# Fitting a minibinder to the PDZ domain of APBA1

A PDZ groove poses a mixed chemical problem: the exposed edge of a strand offers backbone hydrogen bonds, while the nonpolar side chains around it need cover that leaves their polar neighbors satisfied. The target here is the PDZ domain of human amyloid-beta A4 precursor protein-binding family A member 1 (APBA1).

Target sequence: DVFIEKQKGEILGVVIVESGWGSILPTVIIANMMHGGPAEKSGKLNIGDQIMSINGTSLVGLPLSTCQSIIKGLKNQSRVKLNIVRC

Starting minibinder, 92 residues: GPLTEEEFVRRADKIFEEARKDGRRKSAKEVFDAFKELVKDQSDEEILEYFVLFLVRAARYGSSWSHEIFRLFLSENDELSRFFSKRISRPV

In silico complex, binder last:
Amino acid sequence: DVFIEKQKGEILGVVIVESGWGSILPTVIIANMMHGGPAEKSGKLNIGDQIMSINGTSLVGLPLSTCQSIIKGLKNQSRVKLNIVRC
Amino acid sequence: GPLTEEEFVRRADKIFEEARKDGRRKSAKEVFDAFKELVKDQSDEEILEYFVLFLVRAARYGSSWSHEIFRLFLSENDELSRFFSKRISRPV
Repeated sequence: DVFIEKQKGEILGVVIVESGWGSILPTVIIANMMHGGPAEKSGKLNIGDQIMSINGTSLVGLPLSTCQSIIKGLKNQSRVKLNIVRC
Repeated sequence: GPLTEEEFVRRADKIFEEARKDGRRKSAKEVFDAFKELVKDQSDEEILEYFVLFLVRAARYGSSWSHEIFRLFLSENDELSRFFSKRISRPV
């Protein structure tokens, strides 16, 4: 698990794509990070990381729009827990 | 033979190694054009997955490569970038 600290009202700052590299359980992959955003500043996330769950909510098999909505819902959280699979 | 992930990584790394060793830094466009040639025979879904892997490889040679290639990809108005616009999120 990975924990990201951020300010309330701040987005996490990830750009995601729908896919899973050779995975039997497709999910979303981090394709980029906003410069100076919480994800980048944490140093805990890499381009290519698969996000399997966020705060216990699975992203596996969900369409991109649903995953975006879940991540947008983190805006007012000061701490986010991610379960990732590293490339 | 068919393009496997292993073969793709090997060829992608070669692109970045050669882009760096000349004493003249190749542009992100030159590198991206090489990527497009590398994956030209793959399906659009395969190309998206390979593109993200290409960004992962680029970051190993310098994080600015990844960002420049990604920005170039999004700024291009070609069939590939238009296809991917629905499969890539805004920053969230």

All structures and outcomes here are computed, and none comes from an assay.

At the start, the binder's C-terminal tail pairs with the target's backbone at L12, V14, I16 and E18, while binder helices 3 and 4 cover the adjoining surface. Each variant is made from, and compared with, the best design so far, called the template. Residues belong to the binder unless identified as the target's.

## 1. Positions 52 and 88

Q: What follows from V52->I in helix 3 and I88->V in the tail?

A: The pair is predicted to improve binding and becomes the template. V52 only grazes the target, whereas the longer I52 rests against target V17, which position 88 still touches. L48 also gains contact with target W21. Better nonpolar fit is plausible, but neither mutation is tested alone.

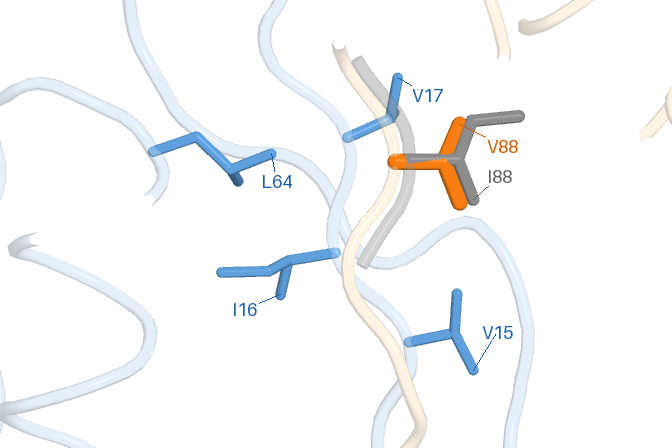
I88->V near target V15, I16, V17 and L64, with the old side chain gray, the new one orange and target residues blue. The close-ups each come from a single predicted structure, whose polar contacts are dashed; a bond that most other predictions lack is treated as absent in the text.

## 2. Positions 45, 49 and 92

Q: How do E45->T and E49->S in helix 3 fare with the terminal V92->Q?

A: Predicted affinity falls, so the template stays. Position 45 loses contact with target W21. S49 touches that ring but lacks glutamate's hydrogen bonds to target S19 and G20, a possible cause. Q92 adds a backbone bond to target G13 and loses contact with target K72.

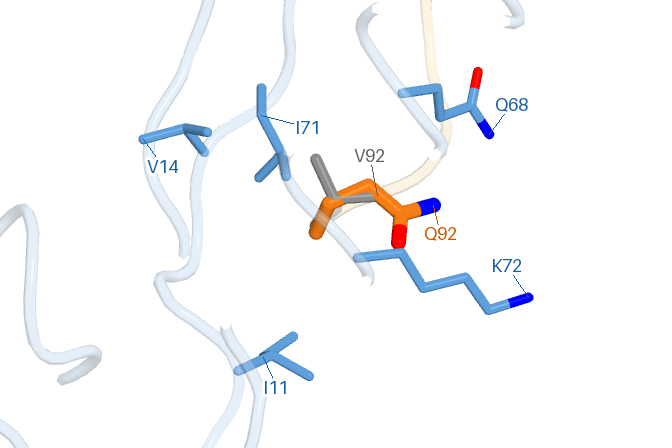
V92->Q near target I11, V14, Q68, I71 and K72.

## 3. Positions 67, 78 and 92

Q: What if V92->Q comes with H67->D in helix 4 and D78->T in a loop?

A: This variant ranks higher, and all three mutations carry forward. D67 keeps histidine's hydrogen bond to target N32, though not its bond to target M33. T78 makes no lasting contact, and Q92 again bonds to target G13. Credit cannot be divided, but glutamine's acceptance here points suspicion at the helix 3 mutations in variant 2.

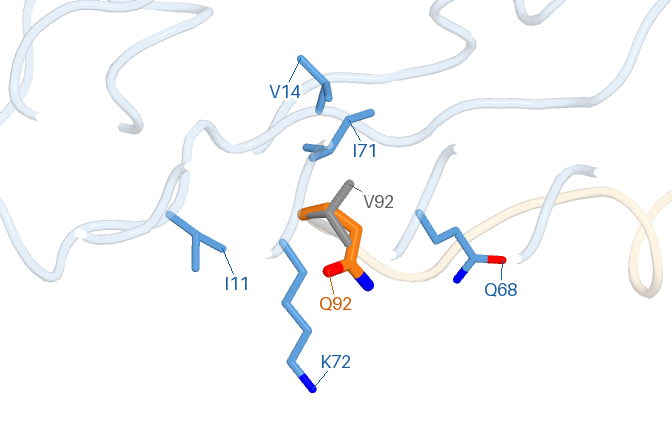
V92->Q beside target V14, Q68, I71 and K72.

## 4. Position 55

Q: What does L55->F do in helix 3?

A: It brings a large predicted loss and is dropped. Leucine only brushes target A31 and I47. Phenylalanine presses against both, but F70 loses contact with target V15 and N32, suggesting that the added bulk displaces a useful neighbor.

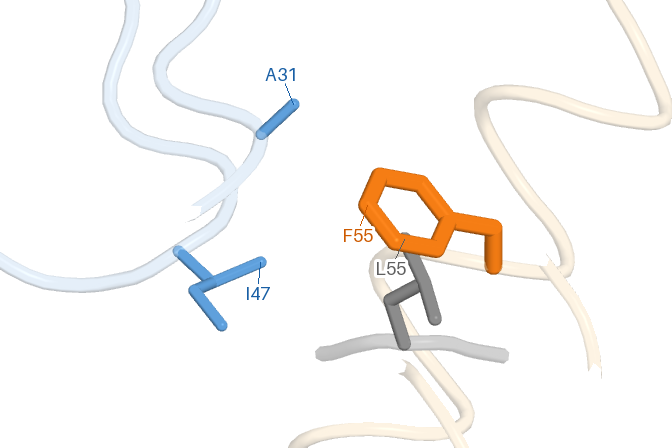
L55->F near target A31 and I47.

## 5. Position 81

Q: Does S81->A in helix 5 matter?

A: Predicted binding is essentially unchanged, and S81 stays. Neither side chain holds a contact with the target, so the hydroxyl appears dispensable.

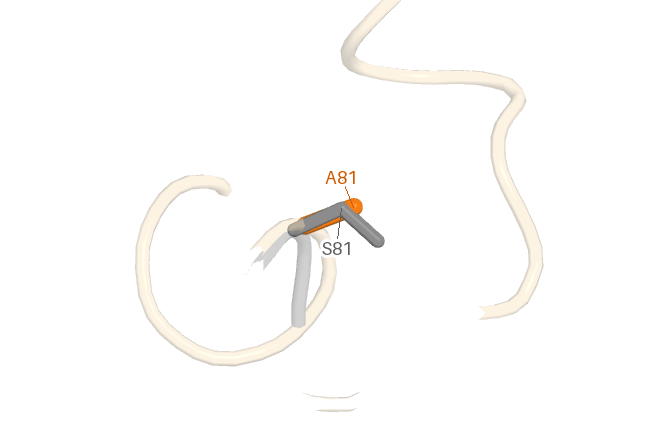
S81->A, with no target residue close enough to draw.

## 6. Position 84

Q: How does F84->E in helix 5 fare?

A: It is computed to be strongly unfavorable and is discarded. F84 lies against target V17, while the variant has no reliably modelled binding arrangement. A carboxylate is probably a poor substitute for a ring on this nonpolar surface.

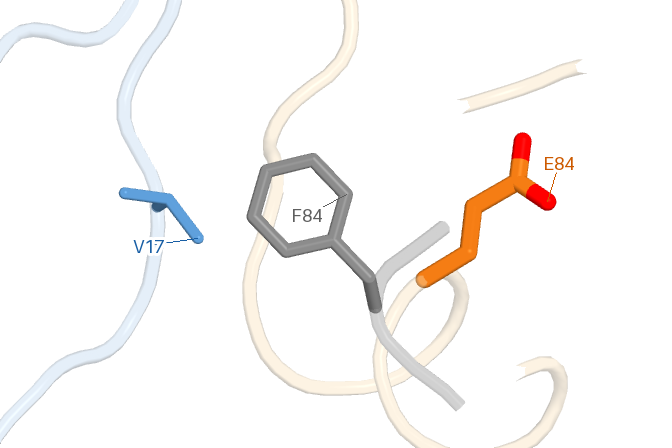
F84->E near target V17, with the variant overlaid on the earlier design's pose.

## 7. Position 27

Q: What comes of the loop mutation S27->A?

A: The variant ranks level with the template, which is kept. Neither serine nor alanine engages the target, consistent with a position away from the interface.

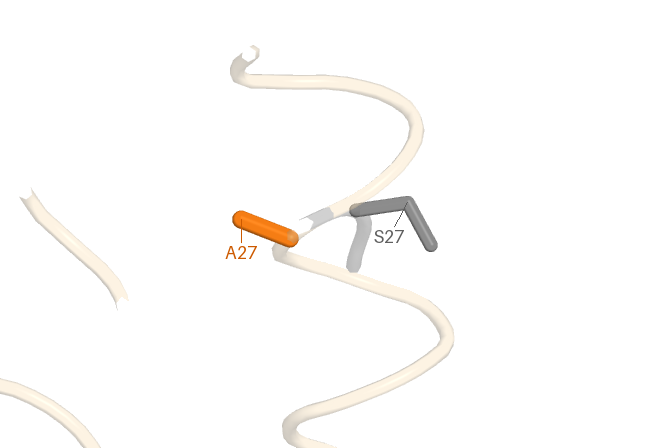
S27->A, with no target residue near enough to show.

## 8. Positions 67 and 70

Q: What happens with D67->S and F70->Q in helix 4?

A: Predicted affinity falls sharply, and neither is kept. S67 preserves the hydrogen bond to target N32. F70 covers target V15, A31 and N32, whereas Q70 only skims the latter two. Losing that aromatic cover is the likelier cause, although the mutations are not separated.

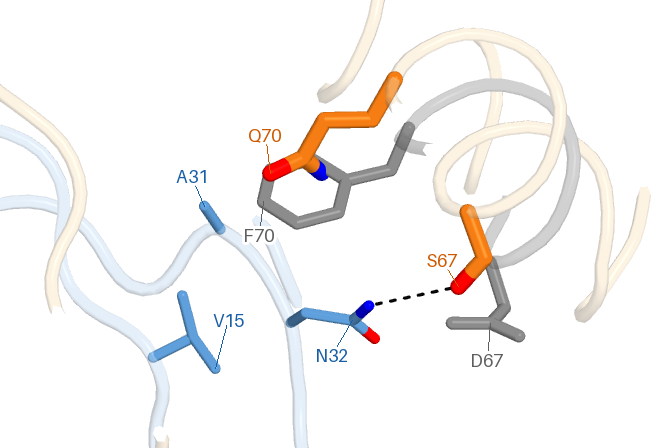
F70->Q and D67->S near target V15, A31 and N32.

## 9. Position 48

Q: What is the effect of L48->H in helix 3?

A: It gives a predicted gain and enters the template. Histidine keeps leucine's contact with target W21 and adds a hydrogen bond to the backbone of target E18. Neighboring E49 also gains bonds to target S19 and G20. A polar ring seems suited to a spot where an aromatic side chain adjoins available backbone.

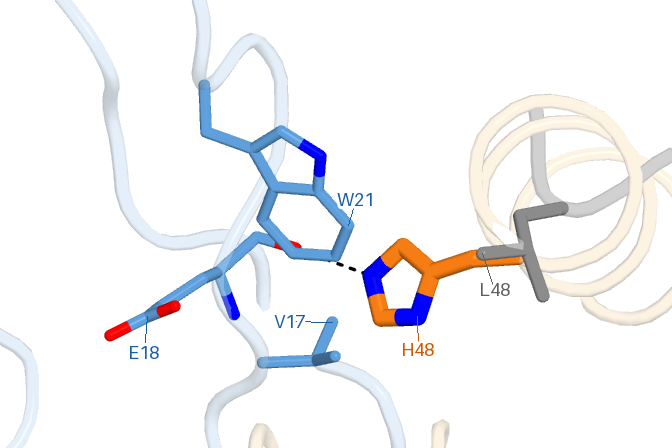
L48->H near target V17, E18 and W21.

## 10. Position 91

Q: How does the tail respond to P91->Y?

A: Predicted affinity holds steady, so proline remains. Tyrosine keeps the contact with target V15, reaches target M33 and M34, and hydrogen-bonds to target N32. The contacts do not explain why this broader reach earns nothing.

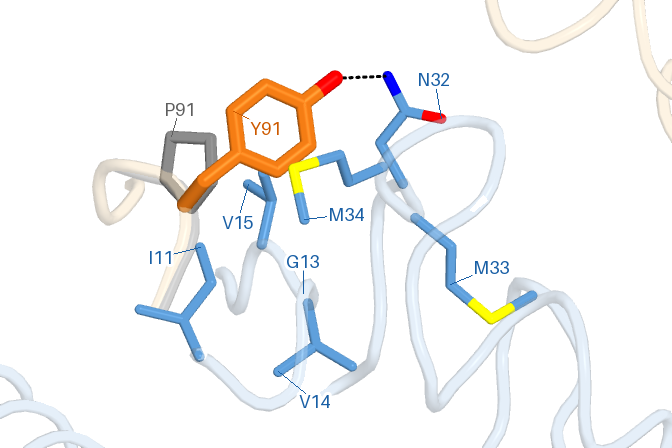
P91->Y near target V15, N32, M33 and M34.

## 11. Positions 49 and 92

Q: What results from E49->R with Q92->V?

A: The pair is predicted to impair binding severely and is rejected. R49 loses glutamate's hydrogen bonds to target S19 and G20. V92 trades the bond to target G13 for contact with target K72. Since earlier templates carry V92, the charge reversal at 49 is the stronger suspect, in line with variant 2.

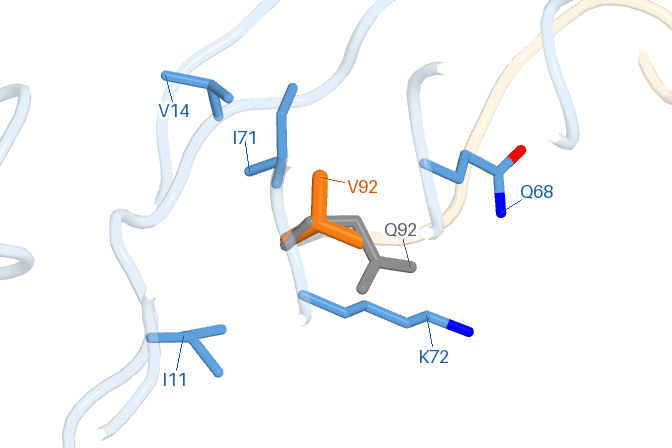
Q92->V near target I11, V14, Q68, I71 and K72.

## 12. Position 84

Q: How does F84->W compare with the template?

A: It ranks far lower, and F84 stays. Tryptophan still meets target V17, but F70 loses contact with target A31. Together with the glutamate result, this suggests that the position needs both nonpolar character and a size near phenylalanine's.

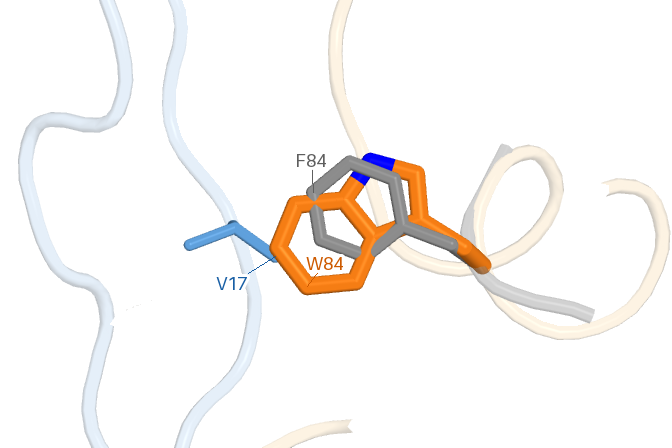
F84->W beside target V17.

## 13. Positions 48 and 67

Q: What do H48->L and D67->N do together?

A: They cause a large predicted loss and are set aside. L48 still touches target W21 but cannot bond to target E18 as histidine does, and E49 loses its bonds to target S19 and G20. N67 keeps the bond to target N32 but loses aspartate's bond to target H35. Undoing variant 9 probably explains part of the loss, and removing the charge may add to it.

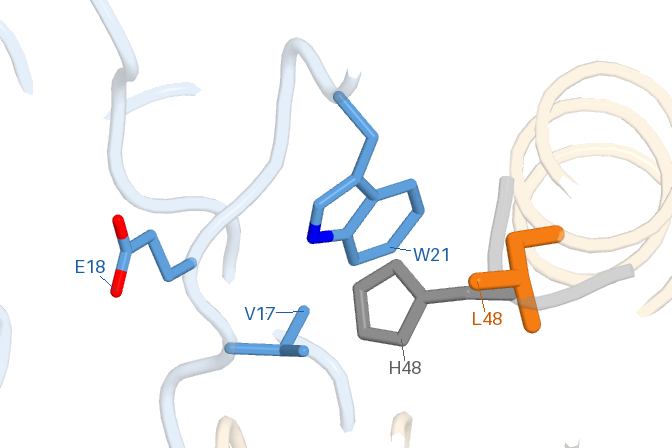
H48->L near target V17, E18 and W21.

## 14. Position 87

Q: What follows from R87->I in helix 5?

A: Predicted affinity drops steeply, so R87 is retained. Arginine pairs with target E18 through its backbone and lies against target W21; with isoleucine, no dependable pose emerges. The shorter, branched side chain may fail to reach the ring or may disturb the backbone pairing.

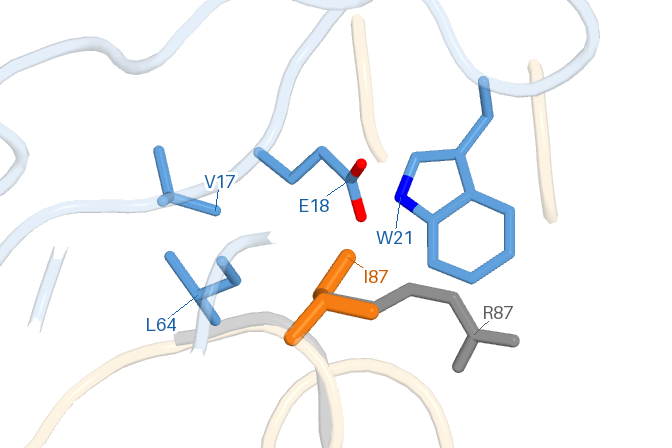
R87->I near target V17, E18, W21 and L64.

## 15. Positions 70, 87 and 89

Q: How do F70->D, R87->D and the tail mutation S89->W fare?

A: The combination is computed to be highly unfavorable and is not kept. Its placement is too uncertain to assign contacts. It removes F70's nonpolar cover, puts an acid near target E18, and adds bulk where serine bonds to target I16 and touches target Q68. Any of these could be responsible.

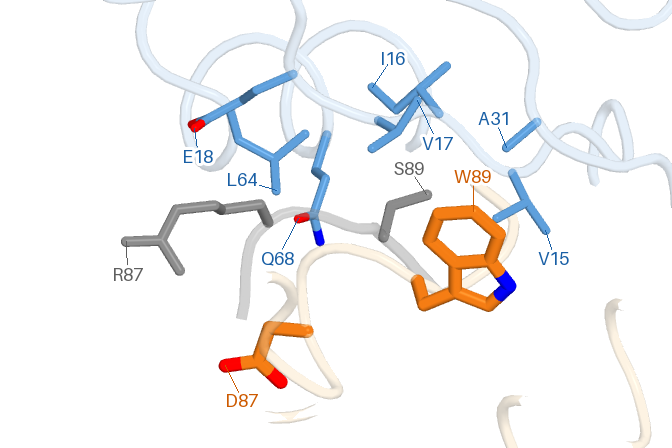
S89->W and R87->D near target I16, E18 and Q68, with the variant overlaid on the earlier design's pose.

## 16. Position 73

Q: What does F73->M do in helix 4?

A: It is predicted to improve binding and joins the template. Neither residue makes a lasting target contact, though I52 now touches target S19. Methionine may let the helices settle differently, but direct contacts do not explain the gain.

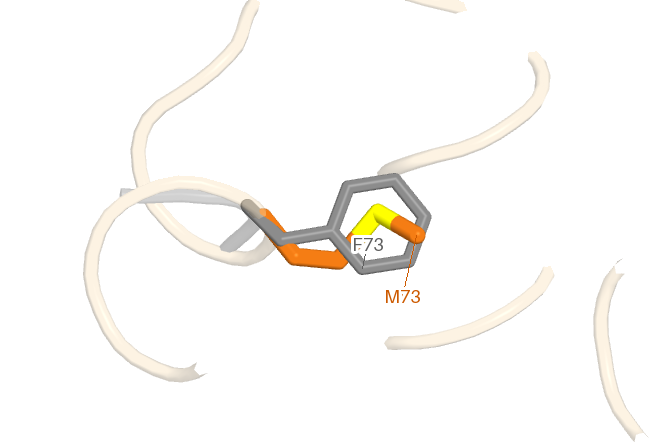
F73->M, with no target residue within drawing range.

## 17. Position 91

Q: What is the outcome of P91->A?

A: There is no appreciable predicted change, and P91 stays. Proline rests on target V15, which alanine only grazes, and I52 loses contact with target S19. With tyrosine also neutral, this position appears tolerant.

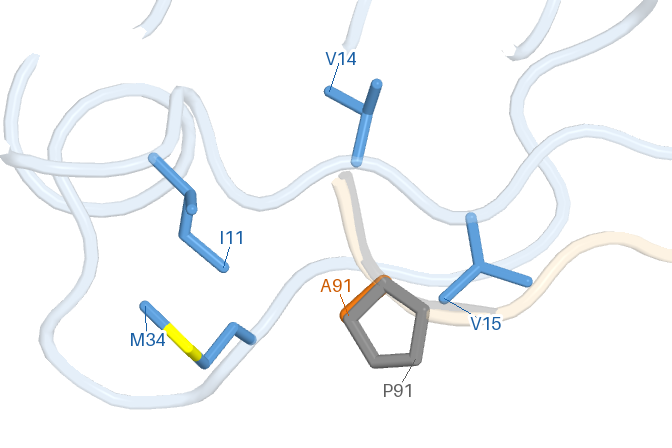
P91->A near target I11, V14, V15 and M34.

## 18. Positions 70, 87 and 90

Q: What comes of F70->A and R87->A with R90->M in the tail?

A: The variant ranks far lower and is discarded. No trustworthy pose is obtained. R90 only brushes target V14 and V15, so removing the substantial contacts of F70 and R87 is the likelier cause, though no mutation is isolated.

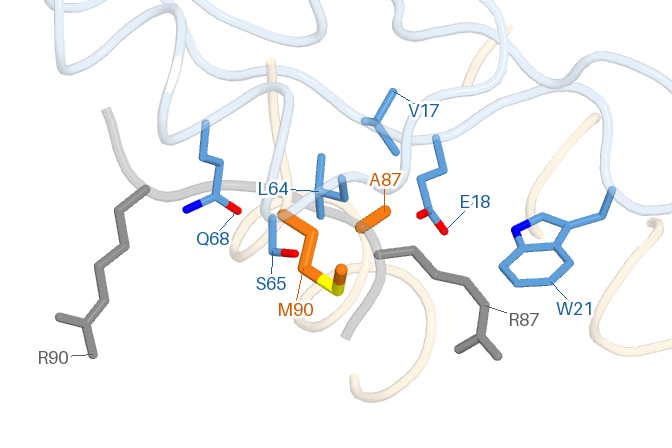
R87->A and R90->M near target V17, E18, W21 and Q68, with the variant overlaid on the earlier design's pose.

## What this target wants

The best design is variant 16, which ranks far above the start and has a confidently modelled interface. It carries L48->H, V52->I, H67->D, F73->M, D78->T, I88->V and V92->Q.

Its sequence: GPLTEEEFVRRADKIFEEARKDGRRKSAKEVFDAFKELVKDQSDEEIHEYFILFLVRAARYGSSWSDEIFRLMLSENTELSRFFSKRVSRPQ

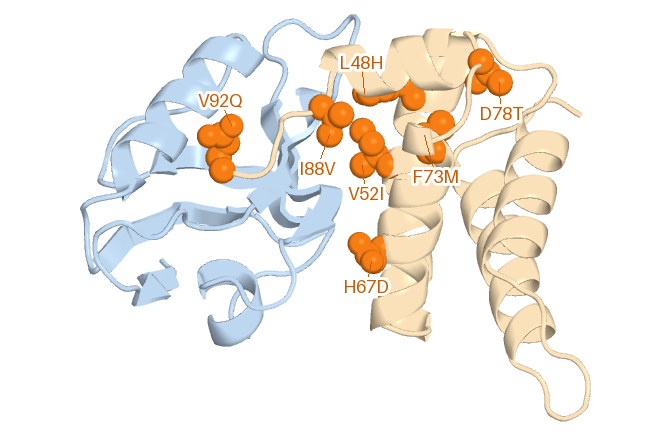
The final complex, with the target pale blue, the binder pale orange and side chains that differ from the start as orange spheres.

The predictions favor a tail that pairs with the target's backbone through R87, S89 and Q92, with arginine at 87 also meeting target W21. They favor fitted nonpolar side chains alongside it: I52, F84 and V88 around target V17, and F70 over target V15 and A31. At the polar margins, they favor H48 bonding to target E18, E49 to target S19 and G20, and D67 to target N32. Methionine at 73 appears to help indirectly, while positions 27, 81 and 91 tolerate the substitutions tried.

The predictions argue against more bulk at 55 or 84, an acid at 84, and replacing R87. From combined mutations only, they also argue against giving up E49 or F70.